The target is a GNAT family protein: MKIFKEDQPDILTVSKRIRLIKFREIIPEAFAWYQDRETLRLVDGPDRRPYDRETLSRMYRVLGKMGELYYIEYQAADHFYPIGDVTLALHDLPIVIGDPACRGKGIGSQVINALVERATRQGLKHLYVREIYDYNIASQKLFLKYGFRREGKTKLGHAYHLVISS

The starting binder is a nanobody (VHH) of 120 residues: QVQLQESGGGLVQAGGSLRLSCAASGSTFYINSMGWYRQAPGKEREFVAGIYYGGITDYADSVKGRFTISRDNDTVYLQMNSLKPEDTAVYYCAAGDFFSLLDPDDIDYWGQGTQVTVSS

Predicted structure:
Amino acid sequence: MKIFKEDQPDILTVSKRIRLIKFREIIPEAFAWYQDRETLRLVDGPDRRPYDRETLSRMYRVLGKMGELYYIEYQAADHFYPIGDVTLALHDLPIVIGDPACRGKGIGSQVINALVERATRQGLKHLYVREIYDYNIASQKLFLKYGFRREGKTKLGHAYHLVISS
Amino acid sequence: QVQLQESGGGLVQAGGSLRLSCAASGSTFYINSMGWYRQAPGKEREFVAGIYYGGITDYADSVKGRFTISRDNDTVYLQMNSLKPEDTAVYYCAAGDFFSLLDPDDIDYWGQGTQVTVSS
């Protein structure tokens, strides 16, 4: 979904080894990410089932309508491979690092920083995270590090908000 | 707890229209998404339409262009136009958060259902 005057880029460079790729179709790696129960517990909530293909398709259709939906790619050896997804939207910033081997390496932090920079250059004054669960300490620390602040209570946690200073 | 009350079902001839309503009551503060599922005799319950956080709508391919979902506060509506006999089913209101609405087995709250019958 187009949320800025400029179109969503096909590729957004994050760092030497990390880039964002405009979502165009569901890839096999994405299905695999949403089979992992710990991943689902962190991003969808407790007691979620592995996604079937219809569920995954519905999720990506809605995310794509919300904003700029990307796959996250990481360079290992001589090629990039997909490790997760992220959506930059006016009212949310959902991110999933689907490959467990890529967690705890600062990849999420670099992605969020790059998207804050894009939102800033596009003139946004605010970014929001709809809900980070109270048990998801890693995600809380990530967003707090980049200046997001805890805002209101949600069903399982809190919303977060970044004021973008000029 | 949340209670969902559907209304607006009935019998209609093919090509006709119906408007379903579903009112949510109780502890509705955390309901950010609402939608409709349906179940025809001998079939599993299937997605029809959803209205998600931020007002984003999505439709099953079989109803796209004919059905319109909308929401006013804690009431969701389904305008059903150009009805076909294949649309005959019990229609269930669903409510919860974005993720629970993606999968019928994860739905937080269901209505009792309302029968829609489309005669040829």

The site centres on a helical stretch of the target, where hydrophobic Met59, Val62, Leu63 and Met66 lie beside positively charged Arg58, Arg61 and Lys65. Target loops add Arg48, Arg49, His91, Arg130 and Lys155. The nanobody meets this surface mainly through its binding loops, CDR1, CDR2 and CDR3. Residues are numbered sequentially along each chain, not by an antibody scheme.

All structures and outcomes here are computed, and none has been tested experimentally. Each mutant is compared with the parent sequence, the best design up to that point.

## Mutant 1: Tyr30Asp and Phe98Leu

Binder Tyr30 in CDR1 rests on target Thr154 and Lys155, while binder Phe98 in CDR3 covers target Met59, Val62 and Leu63. What do Tyr30Asp and Phe98Leu do together?

Prediction: The mutant ranks about the same, so the parent sequence stays. Asp30 only grazes target Lys155, and Leu98 retains just target Val62. Binder Phe99 picks up target Met59, which may compensate.

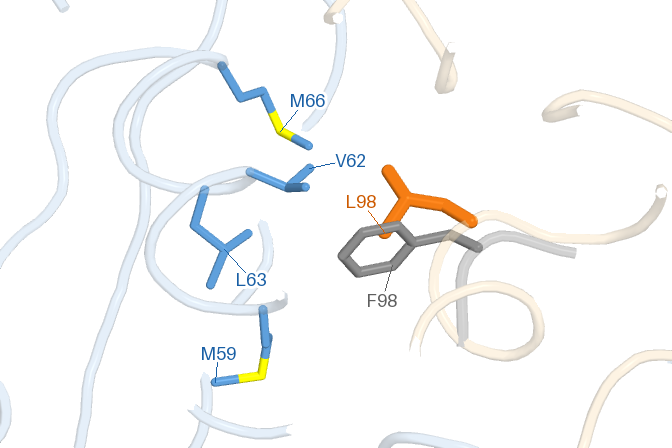
Phe98Leu beside target Met59, Val62, Leu63 and Met66, with the old side chain gray, the new one orange and target residues blue. Each close-up shows one of several predicted models, with close polar atoms joined by dashes; only those that persist from model to model count as bonds in the text.

## Mutant 2: Tyr52Glu

In CDR2, binder Tyr52 lies against target Val62. How does Tyr52Glu fare beside this partly basic helix?

Prediction: It ranks far worse. Glu52 hardly reaches target Val62, and binder Ile56 loses that contact too. A carboxylate is probably a poor replacement for a ring covering a hydrophobic spot, even with positive charges nearby.

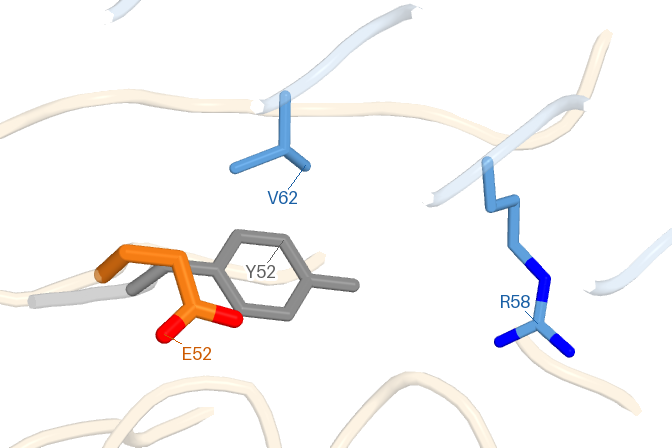
Tyr52Glu with target Arg58 and Val62.

## Mutant 3: Ser100His and Leu102Met

In CDR3, Ser100 brushes target Arg48, and Leu102 contacts target Arg58 and Met59, its backbone hydrogen-bonding to that arginine. What follows from Ser100His with Leu102Met?

Prediction: Predicted binding is essentially unchanged. His100 hydrogen-bonds to target Arg48 and the Asp44 backbone, while Met102 keeps the leucine's contacts and adds target Val62. The cost of burying polar groups and ordering a flexible side chain may cancel these gains.

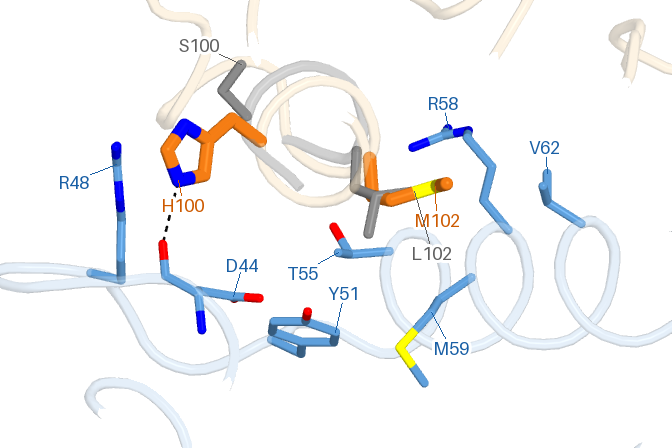
Ser100His and Leu102Met among target Asp44, Arg48, Arg58, Met59 and Val62.

## Mutant 4: Tyr53Gly

Binder Tyr53 in CDR2 leans on target Arg130. What happens when Tyr53Gly removes the side chain?

Prediction: The ranking hardly moves. Gly53 has no lasting contact, but binder Phe98 now reaches target Arg130, possibly filling in.

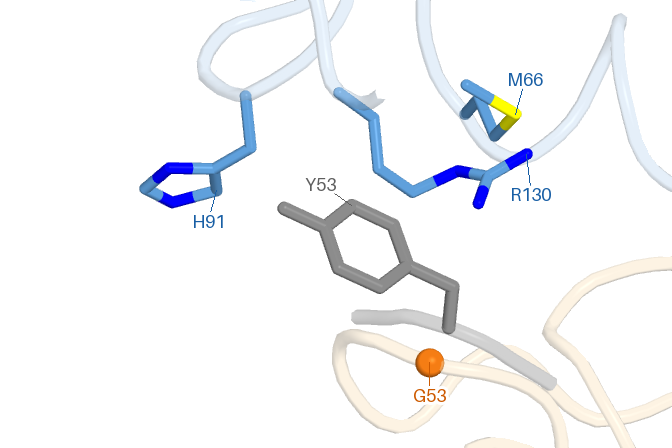
Tyr53Gly near target Met66, His91 and Arg130.

## Mutant 5: Tyr53Gln

What if Tyr53Gln replaces that same ring on target Arg130 with a flexible amide?

Prediction: Predicted affinity stays about level. Gln53 settles against target His91 instead, suggesting that this parent sequence does not depend on the ring.

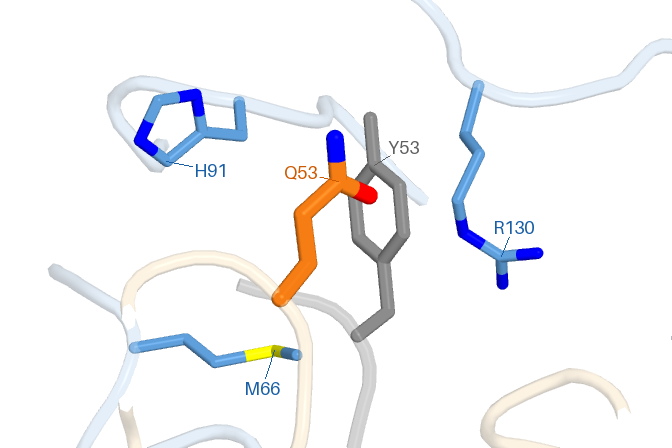
Tyr53Gln near target Met66, His91 and Arg130.

## Mutant 6: Asn32Glu

Binder Asn32 in CDR1 only skims target Arg130. What does the negative charge of Asn32Glu do?

Prediction: The mutant is expected to bind about as well as the parent sequence. Glu32 forms a salt bridge with target Arg130 but also approaches target Glu131, so repulsion may offset attraction.

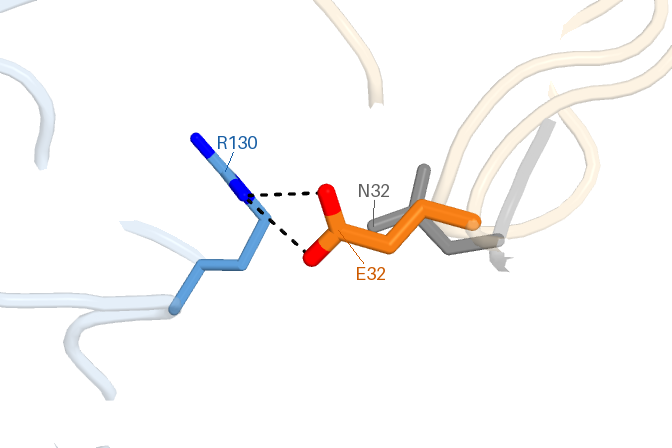
Asn32Glu beside target Arg130.

## Mutant 7: Asp58Tyr

Binder Asp58 in CDR2 forms salt bridges with target Arg61 and Lys65 and touches target Val62. How does Asp58Tyr compare?

Prediction: Predicted affinity decreases sharply, and the nanobody cannot be placed reliably. A bulky neutral ring cannot keep those salt bridges, which probably anchor CDR2 to the helix.

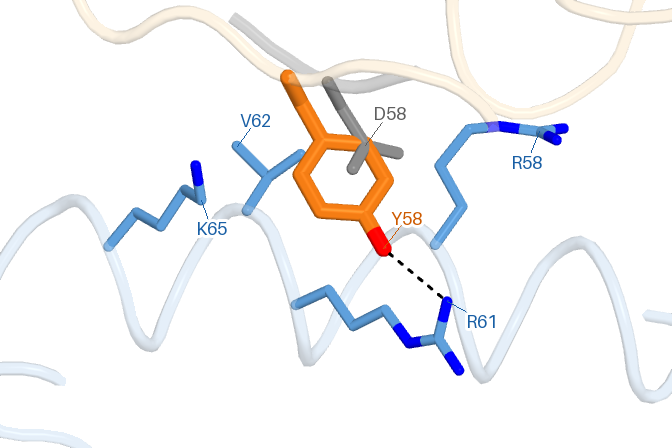
Asp58Tyr with target Arg58, Arg61, Val62 and Lys65.

## Mutant 8: Tyr52Asn

Tyr52Asn trades the binder's ring on target Val62 for a small, uncharged amide. What is the effect?

Prediction: This is expected to be a much weaker binder, and its placement is uncertain. Since glutamate also fares badly here, losing the ring is a likelier cause than charge alone.

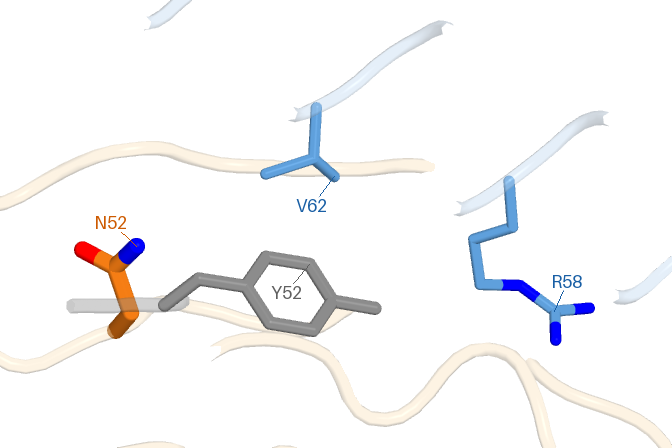
Tyr52Asn, laid onto the pose of the parent sequence, with target Arg58 and Val62.

## Mutant 9: Ile56Met

Binder Ile56 in CDR2 nestles among target Val62, Lys65 and Met66. Where does the similarly hydrophobic Ile56Met rank?

Prediction: It ranks far worse. Met56 keeps target Lys65 and Met66 but loses Val62. Isoleucine branches close to the backbone and may fill space that unbranched methionine leaves open.

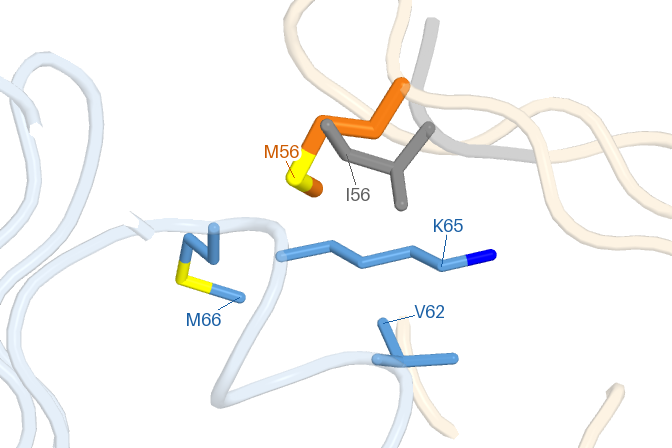
Ile56Met against target Val62, Lys65 and Met66.

## Mutant 10: Tyr30Gln and Phe99Thr

Binder Tyr30 contacts target Thr154 and Lys155, and Phe99 in CDR3 contacts target Val43 and Asp44. What comes of Tyr30Gln with Phe99Thr?

Prediction: There is little change in predicted binding. Gln30 still touches target Lys155 and Thr99 still touches target Asp44, so neither ring appears essential.

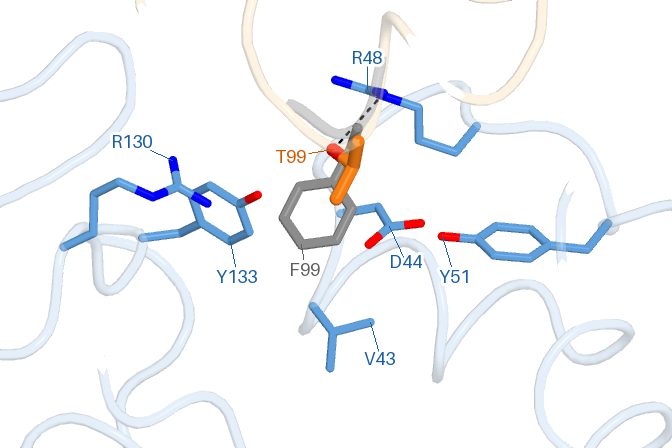
Phe99Thr with nearby target residues, including Val43, Asp44 and Arg48.

## Mutant 11: Phe99Gly

And if Phe99Gly removes the binder's side chain on target Val43 and Asp44 entirely?

Prediction: Predicted binding is greatly reduced, and no dependable pose emerges. With threonine tolerated, the loop in this parent sequence may need some side chain here, either for contact or to limit flexibility.

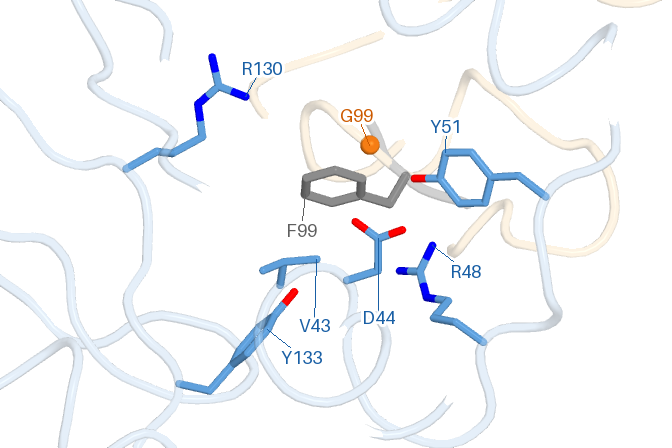
Phe99Gly with nearby target residues, including Val43, Asp44 and Arg48.

## Mutant 12: Thr57Gln

Binder Thr57 in CDR2 hydrogen-bonds through its backbone to target Lys65. Does Thr57Gln matter?

Prediction: The two designs rank about equally. Gln57 keeps the bond, presumably because a backbone contact asks little of the side chain.

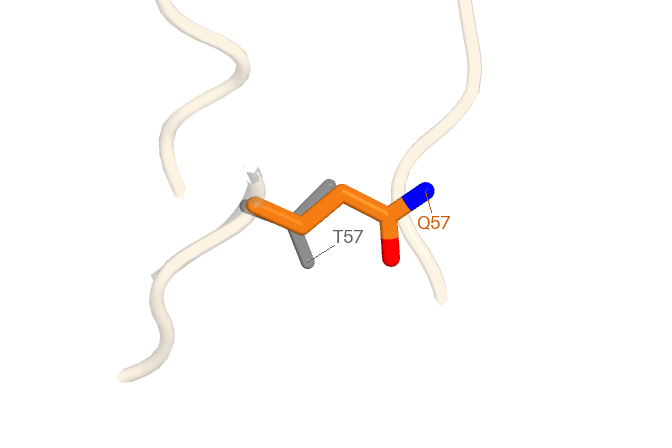
Thr57Gln, with no target residue close enough to draw.

## Mutant 13: Tyr52Phe

Tyr52Phe removes the hydroxyl from the binder's ring on target Val62. What would you expect?

Prediction: Predicted affinity increases, and this mutant becomes the parent sequence. Phe52 contacts target Arg58 as well as Val62. Binder Tyr53 gains a hydrogen bond to the backbone of target His91, and binder Phe98 trades target Met59 for Met66. Taken with glutamate and asparagine, this suggests that position 52 favors a nonpolar ring.

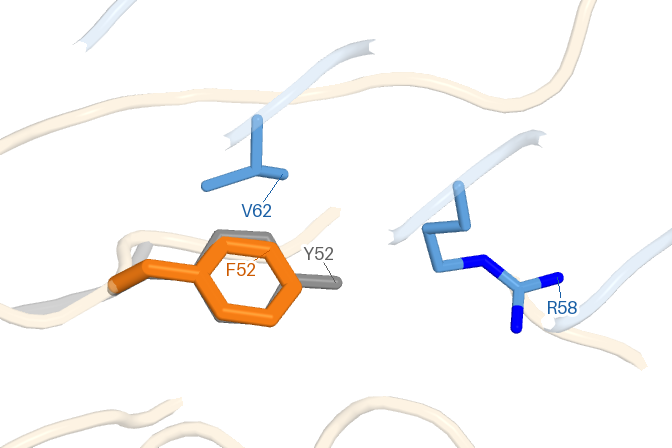
Tyr52Phe with target Arg58 and Val62.

## Mutant 14: Tyr53Gly

Binder Tyr53 now lies against target His91 and Arg130 and hydrogen-bonds to the histidine's backbone. How does Tyr53Gly fare next to Phe52?

Prediction: This time it ranks worse. Gly53 makes no stable contact, the nanobody shifts, and binder Asp97 loses its salt bridge to target Arg48. The tyrosine probably matters more now that it holds target His91, so tolerance in one background need not carry over to another.

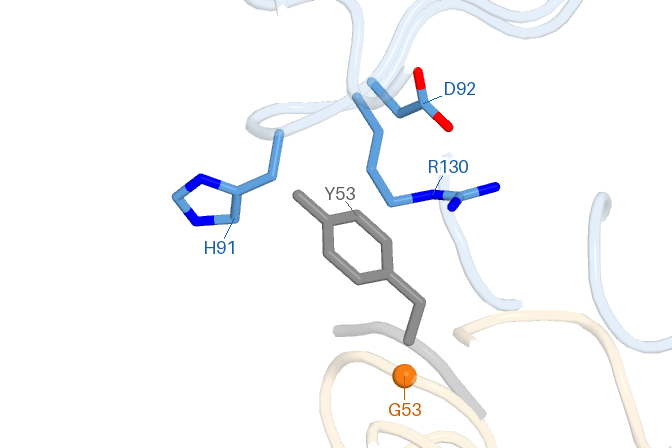
Tyr53Gly near target His91, Asp92 and Arg130.

## Mutant 15: Phe98Trp and Asp106Val

In CDR3, Phe98 covers target Val62, Leu63 and Met66, and Asp106 touches target Arg48. What do Phe98Trp and Asp106Val bring?

Prediction: Predicted binding is about unchanged. Trp98 adds target Met59, and the Val106 backbone hydrogen-bonds to target Arg48. Binder Phe52 loses target Arg58, however, so gains and losses may balance.

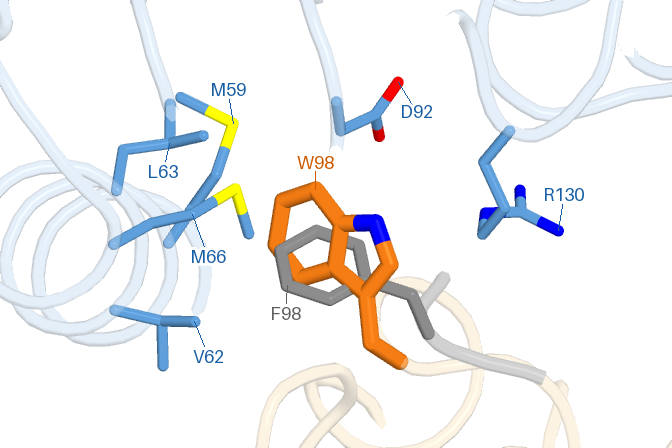
Phe98Trp with target residues including Met59, Val62, Leu63 and Met66.

## Mutant 16: Ile56Val

Ile56Val shortens the binder side chain that meets target Val62, Lys65 and Met66. What does that do?

Prediction: Predicted affinity holds roughly steady. Val56 preserves all these contacts. Valine shares the early branch of isoleucine that methionine lacks, supporting the idea that shape matters here.

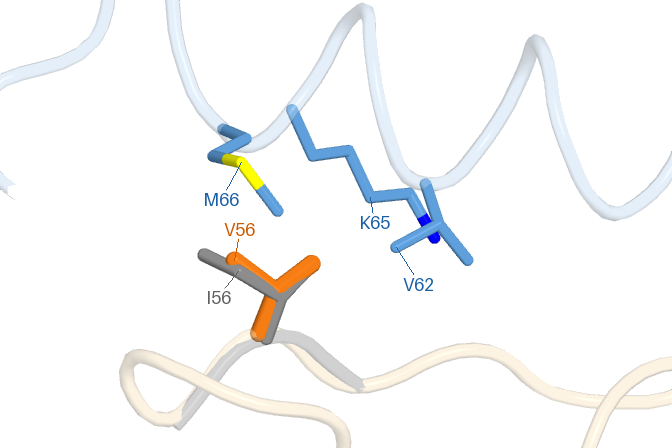
Ile56Val against target Val62, Lys65 and Met66.

## Mutant 17: Phe99Gly and Asp103Gln

In CDR3, Phe99 rests on target Val43 and Asp44, while Asp103 scarcely meets target Thr55. How do Phe99Gly and Asp103Gln behave together?

Prediction: Predicted binding is improved, and both substitutions join Phe52 in the parent sequence. Gly99 only grazes target Asp44, but Gln103 lies against target Thr55 and hydrogen-bonds to the backbone of target Arg49. Binder Asp106 also bonds to that backbone, and binder Phe98 regains target Met59.

Glutamine can donate hydrogen bonds that charged aspartate cannot, and glycine may let the loop adjust. Phe99Gly alone ranks far worse in the Tyr52 background, but neither substitution is tested singly with Phe52, so the credit belongs to the pair.

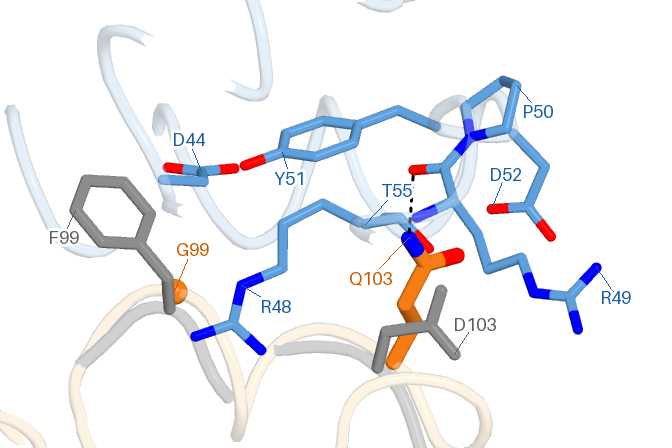
Phe99Gly and Asp103Gln with target residues including Asp44, Arg49 and Thr55.

## Mutant 18: Leu102Ile and Asp105Trp

Binder Leu102 contacts target Tyr51, Arg58 and Met59, and binder Asp105, also in CDR3, touches target Arg49. What results from Leu102Ile with Asp105Trp?

Prediction: The mutant is expected to be a weaker binder and is not kept. Ile102 swaps target Tyr51 for Thr55, Trp105 stays on target Arg49, and binder Asp106 exchanges its bond to that residue's backbone for a salt bridge with target Arg48. Either altered branching or the loss of an acid beside arginine could be responsible.

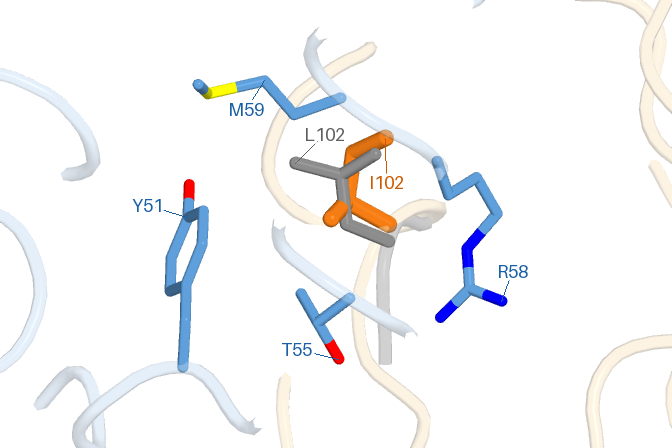
Leu102Ile among target Tyr51, Thr55, Arg58 and Met59.

## What this target wants

The best design is mutant 17, carrying Tyr52Phe, Phe99Gly and Asp103Gln: QVQLQESGGGLVQAGGSLRLSCAASGSTFYINSMGWYRQAPGKEREFVAGIFYGGITDYADSVKGRFTISRDNDTVYLQMNSLKPEDTAVYYCAAGDFGSLLQPDDIDYWGQGTQVTVSS

It ranks far better than the starting nanobody, and its interface is predicted with confidence.

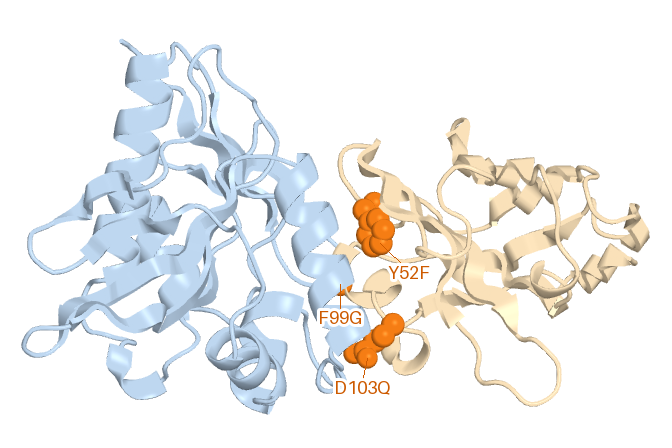
The whole final complex, with the target pale blue, the binder pale orange and the side chains that differ from the start as orange spheres.

The predictions favor a close fit between CDR2 and the helix around target Val62. On the binder, that means phenylalanine at 52, a branched isoleucine or valine at 56, and aspartate at 58 to pair with target Arg61 and Lys65. Alongside Phe52, they also favor keeping binder Tyr53, which bonds to target His91.

In CDR3, the predictions favor a hydrophobic residue at 98, with some freedom in size, and leucine or possibly methionine at 102 against target Arg58 and Met59. Binder Gly99 and Gln103 are favored as a pair. Binder positions 30, 32, 57, 100 and 106 accept the substitutions tried without benefit, even where contacts are added.

The changes to avoid, by these predictions, are small polar or acidic residues at binder position 52, methionine at 56, tyrosine at 58, Phe99Gly alone in the starting sequence, and Leu102Ile combined with Asp105Trp.